Tuning an antibody Fv against a YgiT-type zinc finger protein

The site on this bacterial YgiT-type zinc finger domain-containing protein mixes aromatic and aliphatic side chains with several carboxylates and a lysine. A binder has to cover the greasy surface while compensating the neighboring charges for the water they lose. Every structure and outcome here is an in silico prediction, and none has been measured.

Target sequence: MTDQEQCAFCGNTHLTAKTTRYLHQAQGEMLIVEHVPCIECDFCGEQYFDVQVLKQIEADHQAINEHRKQPARFVKVAVDEFRAA

Starting Fv: VH: QVQLVESGGGVVRPGRSLRLSCAASGFTFSLRSMNWVRQAPGKGLEWVAYISSDGGDTYYRDSVKGRFTISRDDSKNTLYLQMNSLRTEDTAVYYCARTGFWSPVLDILLDGLGVWGLGTTVTVSS VL: DIVMTQSPLSLSVTPGEPASISCRSSQSVVSSSGNNYLDWYLQKPGHSPQLLIYLASKRFSGVPDRFSGSGSGTEYTLKISRVEAEDVGVYYCMQDLEFPFTFGQGTKLEIK

The two are predicted to dock like this:
């Protein structure tokens, strides 16, 4: 059987392995995870992740929120308001 | 093309060892976590072991823990299962299976355990 | 371990008629983010298993739309709206929320 891996969104067959910064949000909390491996479609830019990697990020975020794990660091994030005319 | 091919099965007596291999092609093996799944003759599917893409995390079903070792060699695109102290209940067809990729943005799975090998048969009998 | 229980364990269906297979887990297979980590597989006679449904309700690429999945929590259902001859085989549910991953016992589907 002949299959070629294709982007599930656009069908393009050119996918590139890379790492990316992944933002995980749950229950009003944010976690930045650096250097997450993925493949990315060269045409449409859609990123795909190993399901176990995403499950681990979920579990790590929960552990951090419950104080069972420490994050590597914290960063300051500017918060701004959209200006009404 | 995406392919997984298992090898290394055979007939052995209880207490002996076998090493299974799974040769991968057509995808970036080093980015995929991998599984072994087995099926005893006439029985259902049974998950056996998992290894993460970087090789740093492994998990086993309880009945094989301490006897089986999953490993990978990314330079050879190959997954392994070292099976020691084999028992008659380990008799099965062994499949390797690739864990899926998922796009959380599109909520689309590129595949789940959707790529399976053809299997290799292990028979443990006295 | 999460025990997955399928029913029925076998069924015989007239071609063109619907079929329904249920899967119950001994505890929830829903993640803290709300994902239902429940898959359905078909193993045709003499072949490796193939993925049909992931995340309880999403059809895998190339799977005909007569297959659908539903459910949440501990109860899940696979439906085939019109059974065809090539649907013969054994259907398995599997949870992959937590290790060890566990399959149901399988449901053998046959054509009358």
């Amino acid at each position: 059987m002949t299959d070629q891996e294709q982007c599930a969104f656009c069908g393009n067959t050119h996918l590139t392995a890379k790492t990316t910064r992944y933002l995980h949000q749950a229950q009003g909390e944010m976690l930045i995870v650096e250097h997450v491996p993925c493949i990315e479609c060269d045409f449409c830019g859609e990123q795909y992740f190993d399901v176990q990697v995403l499950k681990q990020i979920e579990a790590d975020h929960q552990a951090i929120n419950e104080h069972r794990k420490q994050p590597a660091r914290f960063v300051k994030v500017a918060v701004d308001e959209f200006r009404a005319a | 093309q995406v392919q997984l091919v298992e090898s290394g099965g055979g007939v052995v007596r209880p207490g002996r060892s076998l090493r299974l291999s799974c040769a991968a092609s057509g995808f970036t093996f080093s980015l995929r976590s991998m599984n072994w799944v087995r099926q005893a003759p006439g029985k259902g599917l049974e998950w056996v072991a998992y290894i993460s893409s970087d090789g740093g995390d492994t998990y086993y079903r309880d009945s094989v823990k301490g006897r089986f070792t999953i490993s990978r060699d990314d330079s050879k695109n190959t997954l392994y299962l070292q099976m020691n102290s084999l028992r008659t209940e380990d008799t099965a067809v062994y499949y390797c299976a690739r864990t899926g990729f998922w796009s959380p943005v599109l909520d689309i799975l590129l595949d789940g355990l959707g790529v399976w090998g053809l299997g290799t048969t292990v028979t443990v009998s006295s | 371990d999460i025990v997955m229980t399928q029913s029925p364990l076998s069924l015989s269906v007239t071609p063109g008629e619907p079929a329904s297979i249920s899967c119950r887990s001994s505890q929830s297979v829903v993640s803290s983010s709300g994902n239902n980590y429940l898959d359905w597989y078909l193993q045709k006679p003499g072949h490796s298993p193939q993925l049909l449904i992931y995340l309880a309700s999403k059809r895998f690429s190339g799977v005909p739309d007569r297959f659908s999945g539903s459910g949440s929590g501990t109860e899940y259902t696979l439906k085939i709206s019109r059974v065809e001859a090539e649907d013969v085989g054994v259907y398995y549910c599997m949870q992959d929320l937590e290790f060890p991953f566990t399959f149901g016992q399988g449901t053998k589907l046959e054509i009358k």

Binder residues carry H: or L: for the heavy or light chain, and target residues have no prefix. Numbering is sequential along each chain. Each candidate is built on, and compared with, the best design so far, called the template.

In the starting model, CDR-H3 lies along the target strand containing Tyr48 and Phe49. The light chain meets a helix at Lys55 and Glu58, while CDR-H1 reaches Glu5 and Asp50.

The first candidate combines H:R32K and H:T99Y, and the pair is predicted to be tolerated, with no clear gain. The lysine keeps the arginine's salt bridge to Glu5. The tyrosine trades contact with Asp50 for Val51, Gln52 and Lys55, while L:Asp96 loses its salt bridge to Lys55. These changes may offset each other, and the template stays.

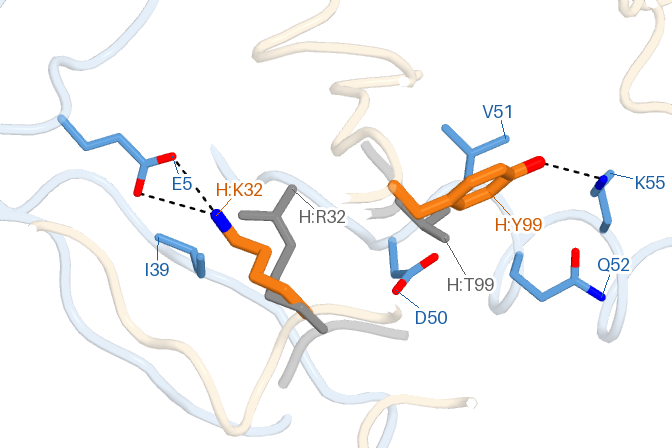
H:T99Y and H:R32K near Glu5, Asp50, Val51, Gln52 and Lys55, with old side chains gray, new ones orange and target residues blue. These views use one predicted model apiece and draw its polar contacts as dashes; the text counts only contacts that most of the models share.

With H:S33R and H:L110H, the modelled interaction gets weaker. In the template, H:Ser33 hydrogen-bonds to Asp50 and H:Leu110 rests against Glu5 and Tyr48. The candidate cannot be placed reliably, so the fate of those contacts is unknown.

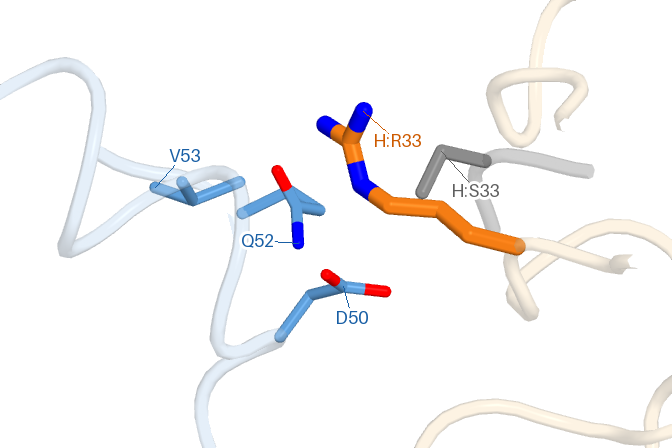
H:S33R beside Asp50, Gln52 and Val53.

Pairing H:F101P with L:Y37H is disfavored by the calculation. H:Phe101 ordinarily touches Ile39 and the stretch from Tyr48 to Asp50, and L:Tyr37 hydrogen-bonds to Glu58. No dependable pose emerges, but proline could distort CDR-H3, and histidine may be too short to reach the carboxylate.

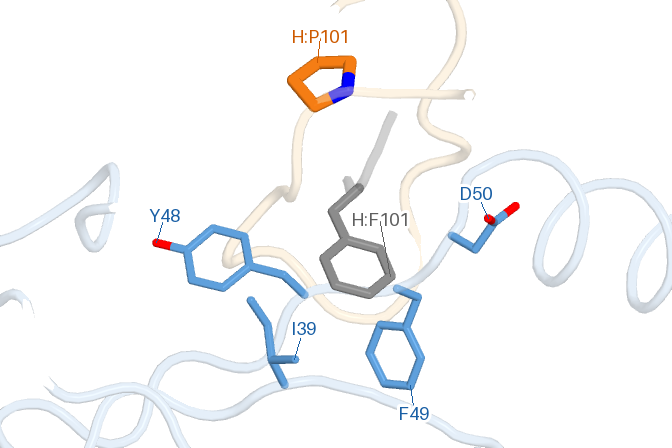
H:F101P laid onto the template's pose, with Ile39, Tyr48, Phe49 and Asp50.

The single mutation L:S32Q leaves the modelled interaction about the same. The serine only grazes Gln27, Glu58 and Gln62 in this template, so there may be little to lose. The candidate's binding geometry is uncertain, and the mutation is not kept.

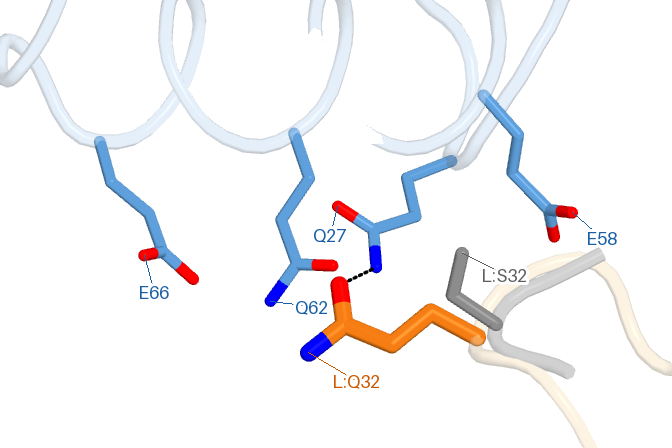
L:S32Q among Gln27, Glu58, Gln62 and Glu66.

H:F27L together with L:D96R is computed to be unfavorable. H:Phe27 has only a marginal contact with Glu5, whereas L:Asp96 forms a salt bridge with Lys55. Repulsion between the new arginine and that lysine is plausible, though there is no trustworthy pose to confirm it.

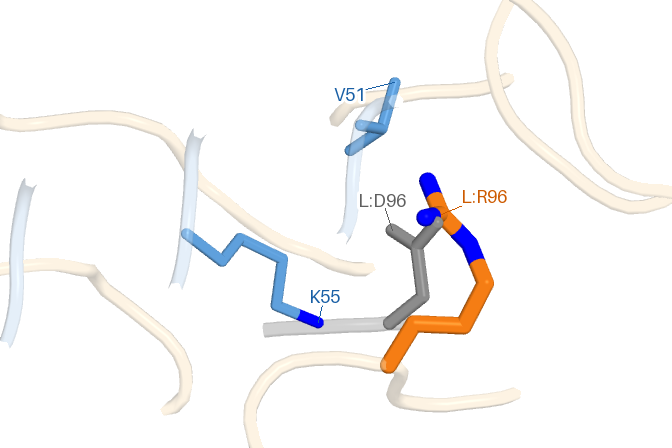
L:D96R next to Val51 and Lys55.

With H:L31F and L:D96N, the modelled interaction gets much stronger, and this candidate becomes the template. Where the leucine touches Ala17, the phenylalanine reaches Met1, Leu15 and Ile39, a hydrophobic patch that should suit a broad ring. L:Asn96 keeps the backbone hydrogen bond to Lys55 and replaces the salt bridge with a neutral hydrogen bond. Elsewhere, H:Arg98 switches its salt bridge from Glu5 to Asp3. Better burial is an attractive explanation, but neither mutation is tested alone.

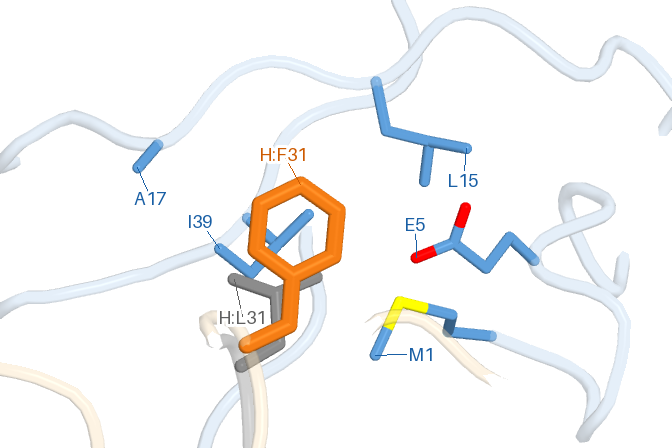
H:L31F with Met1, Leu15, Ala17 and Ile39, the earlier binder laid onto the candidate's pose.

L:Y37F on its own is predicted to be severely damaging. The tyrosine lies against Lys55 and Glu58 and hydrogen-bonds to the latter. Although the candidate has no reliable pose, the only group removed is the hydroxyl, which suggests that its bond to Glu58 matters a great deal.

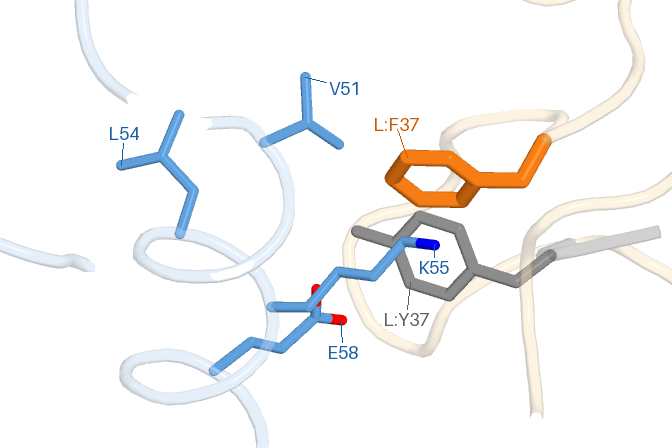
L:Y37F alongside Val51, Leu54, Lys55 and Glu58.

The combination of L:S33R and L:N35K is strongly disfavored by the calculation. Both original residues hydrogen-bond to Glu58, and the serine also bonds to His24. Positive charges might seem natural partners for a glutamate, but these long side chains probably fit poorly where short ones already reach it. The model cannot settle on a placement.

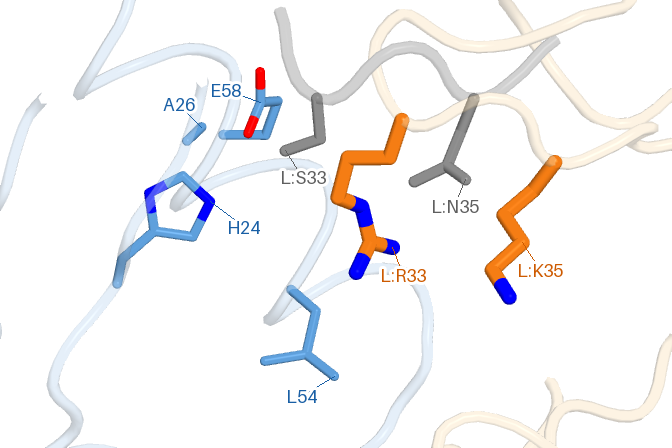
L:S33R and L:N35K near His24, Ala26, Leu54 and Glu58.

H:T99S with H:G100V makes the modelled interaction much weaker. Locally things look reasonable: the serine gains a hydrogen bond to Asp50, and the valine contacts Val51 and bonds to its backbone, where the old residues hardly engage. However, the pose shifts and H:Phe31 leaves Met1 and Leu15. A branched side chain in place of glycine may force that movement.

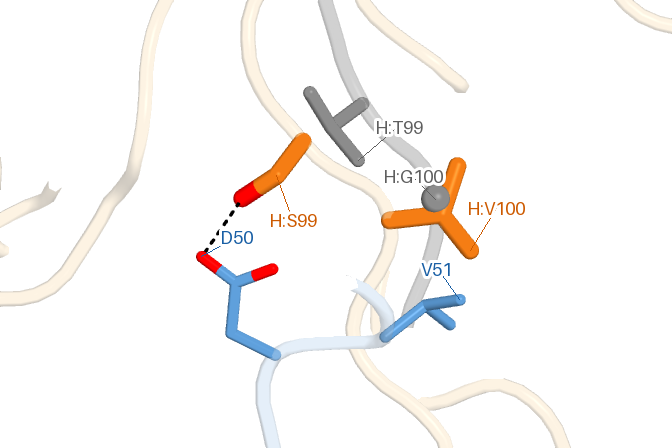
H:G100V and H:T99S beside Asp50 and Val51.

In CDR-L1, L:S31I plus L:S32K is computed to be highly unfavorable. Isoleucine still touches Glu58 but cannot replace the serine's hydrogen bond. The lysine finds a salt bridge to Glu66, yet gives up the bonds that L:Ser32 makes in this template to Gln27 and the Glu58 backbone. The new ion pair apparently does not repay those losses.

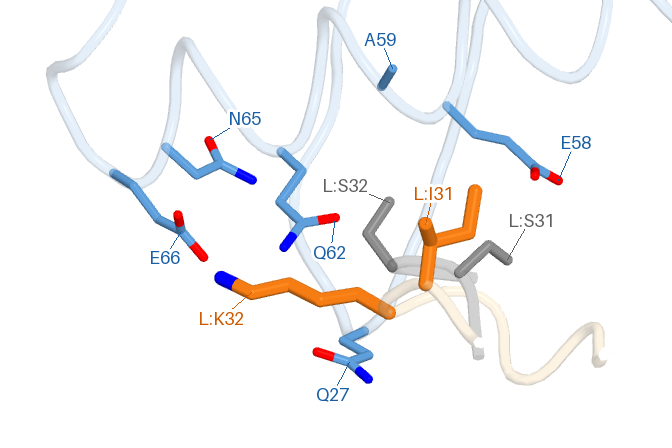
L:S32K and L:S31I with Gln27, Glu58, Gln62 and Glu66.

In CDR-H3, H:V105H is predicted to be advantageous and joins the template. Both valine and histidine lie against Glu46. A polar imidazole may be a better neighbor for a carboxylate, but no new bond appears, so the contacts do not explain the gain.

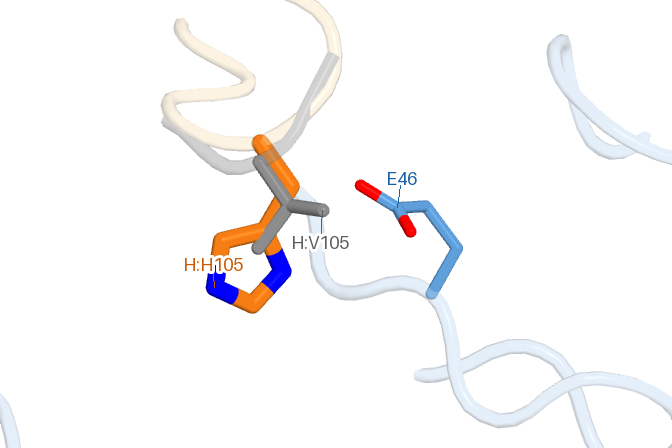
H:V105H next to Glu46.

When H:Y50A is combined with H:W102N, the modelled interaction gets far weaker. Alanine loses the tyrosine's hydrogen bond to Asp50 and its contact with Gln52. Asparagine preserves the backbone bond to Phe49 and still touches Leu54, but lacks the tryptophan's packing against Tyr22, Phe49 and Val51. Losing either ring could be costly.

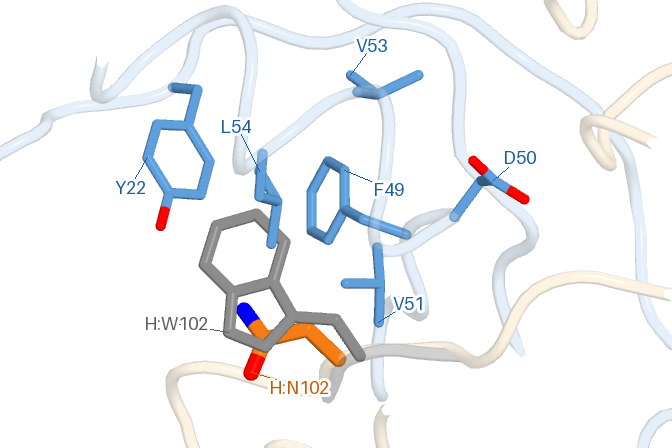
H:W102N among Tyr22, Phe49, Val51 and Leu54.

L:S32T and L:S33R together are predicted to be very damaging. The two serines hydrogen-bond to the backbone and side chain of Glu58, and their replacements yield no well-defined complex. Arginine at L:33 again accompanies a large loss, which hints at crowding, though it always comes with another mutation.

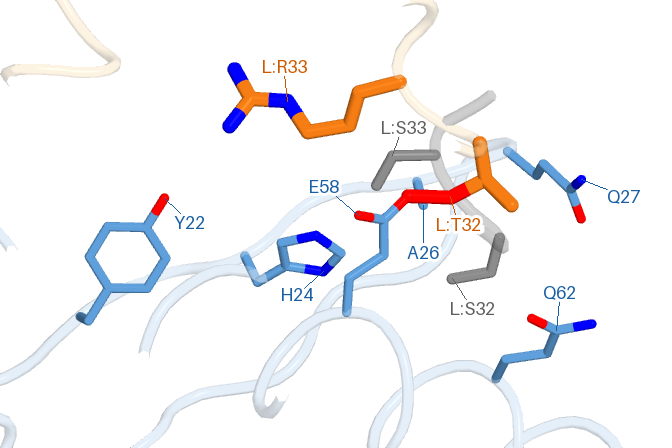
L:S33R and L:S32T near His24, Gln27, Glu58 and Gln62.

A candidate carrying H:F31R and H:W102Y is disfavored by the calculation. Arginine keeps Ile39 but leaves Met1 and Leu15, lying instead along Ala17 and Pro37 and bonding to the backbones of Lys18 and Cys38. Tyrosine, like asparagine before it, retains only the Phe49 backbone bond and the Leu54 contact. The new polar bonds seem not to make up for the lost hydrophobic coverage.

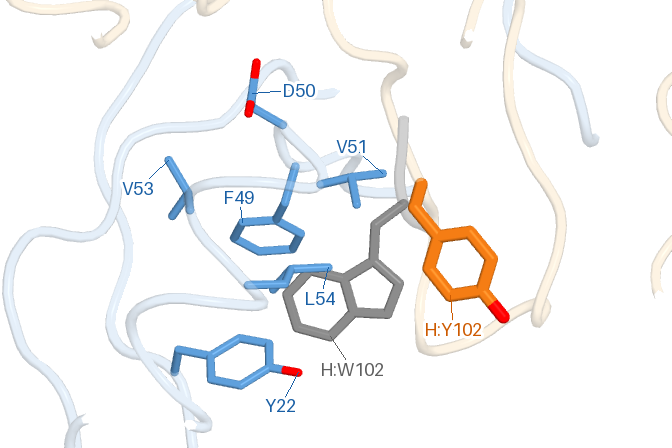
H:W102Y with Tyr22, Phe49, Val51 and Leu54.

Introducing H:T28E with H:S33Y is computed to be unfavorable. The threonine's packing and side-chain hydrogen bond with Glu5 give way to a backbone bond, and the glutamate brings a like charge nearby. The tyrosine leans on Asp50 and Gln52 but bonds to Asp50 only through its backbone. Both positions thus lose a side-chain bond to a carboxylate, a possible source of the penalty.

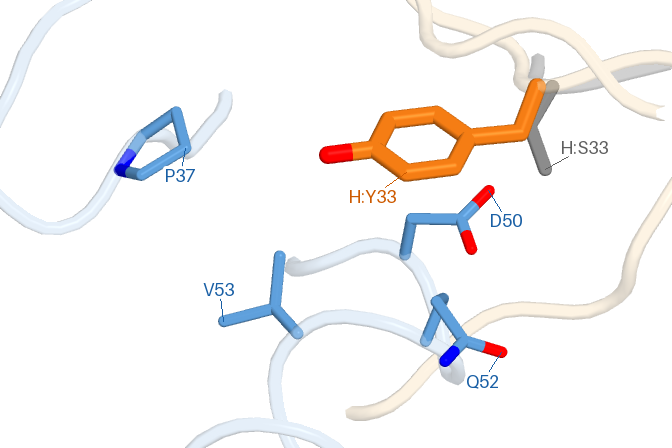
H:S33Y beside Pro37, Asp50, Gln52 and Val53.

H:S33H plus H:L106R greatly weakens the modelled interaction. The serine bonds to Asp50, and the leucine nestles among Ala8, Phe9, Glu46 and Tyr48. That largely nonpolar niche may not accept arginine despite its glutamate, and histidine may crowd Asp50. Without a credible pose, both remain conjecture.

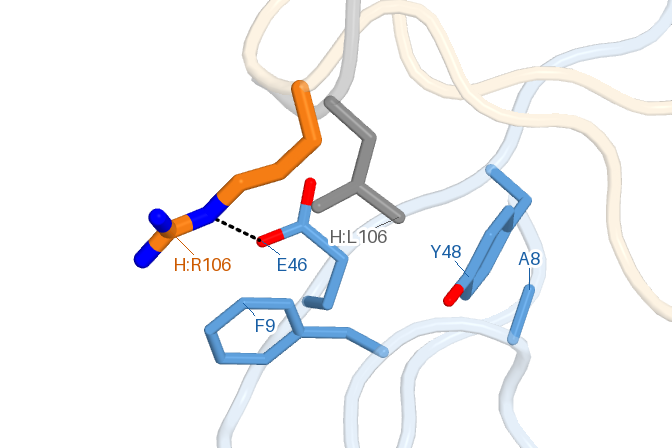
H:L106R among Ala8, Phe9, Glu46 and Tyr48.

H:T28V with H:T99D is favored by the calculation, and both mutations enter the template. Valine gives up the hydrogen bond to Glu5 but sits against both Gln4 and Glu5. The aspartate has no persistent target contact, where threonine just brushes Asp50. Meanwhile, H:Ser53 takes over from H:Ser33 in bonding to Asp50. The benefit may come from that rearrangement, and it cannot be assigned to either mutation.

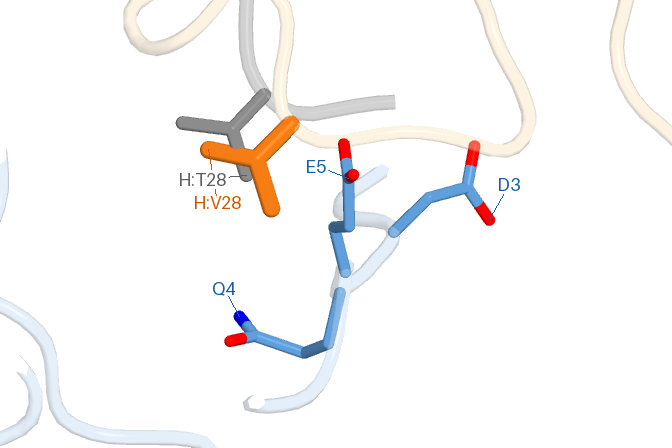
H:T28V next to Asp3, Gln4 and Glu5.

Combining H:D111L with L:S33F is predicted to be highly damaging. Leucine retains the contact with Val51 but forfeits the aspartate's salt bridge to Lys55. Phenylalanine spreads over His24, Ala26, Glu58 and His61 at the expense of the serine's hydrogen bonds to His24 and Glu58. The likely cost is that target charges are left with fewer polar partners.

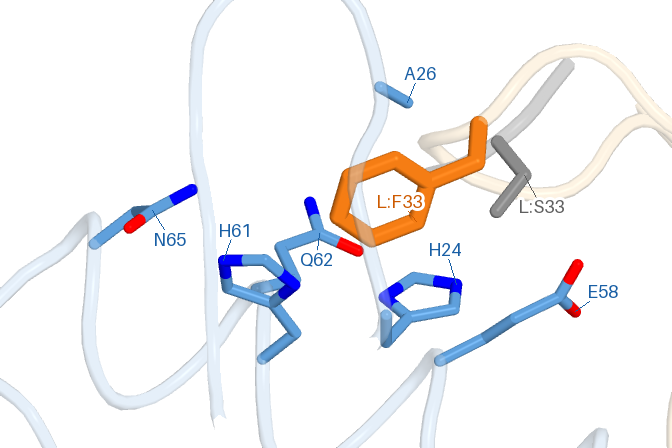
L:S33F near His24, Ala26, Glu58 and His61.

The best design overall carries H:T28V, H:L31F, H:T99D, H:V105H and L:D96N. Its modelled interaction is much stronger than that of the starting Fv, and its interface is predicted with moderate confidence.

Final Fv: VH: QVQLVESGGGVVRPGRSLRLSCAASGFVFSFRSMNWVRQAPGKGLEWVAYISSDGGDTYYRDSVKGRFTISRDDSKNTLYLQMNSLRTEDTAVYYCARDGFWSPHLDILLDGLGVWGLGTTVTVSS VL: DIVMTQSPLSLSVTPGEPASISCRSSQSVVSSSGNNYLDWYLQKPGHSPQLLIYLASKRFSGVPDRFSGSGSGTEYTLKISRVEAEDVGVYYCMQNLEFPFTFGQGTKLEIK

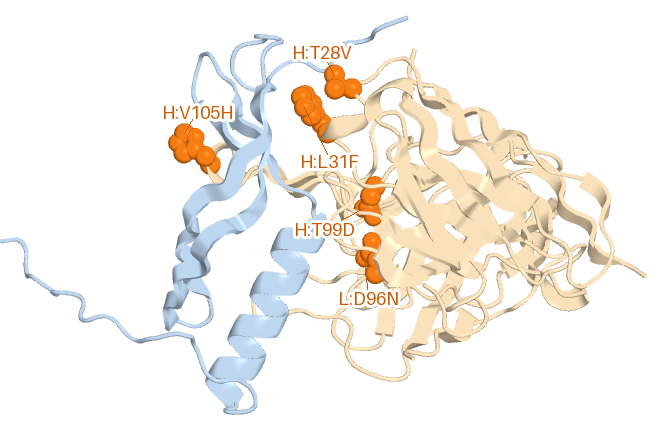
The whole final complex, with the target pale blue, the binder pale orange and the side chains that differ from the start as orange spheres.

On the target's strands, the predictions favor large hydrophobic side chains: phenylalanine at H:31 against Leu15 and Ile39, tryptophan at H:102 over Tyr22 and Phe49 and the adjoining helix, and H:Phe101 and H:Leu106 around Tyr48. Histidine is preferred to valine at H:105 beside Glu46, the only gain traced to a single mutation. H:Val28 and H:Asp99 are supported only as a pair, as are H:Phe31 and L:Asn96.

Along the helix, the predictions favor well-placed polar groups. Glu58 is best served by the neutral donors L:Ser31, L:Ser33, L:Asn35 and L:Tyr37, with the clearest evidence for the tyrosine hydroxyl, while Lys55 pairs with H:Asp111 and the backbone of L:Asn96. The calculations argue against swapping those donors for long cationic or nonpolar side chains, shrinking the interface aromatics, or adding bulk at H:Ser33 or H:Gly100, although most of these warnings rest on paired mutations.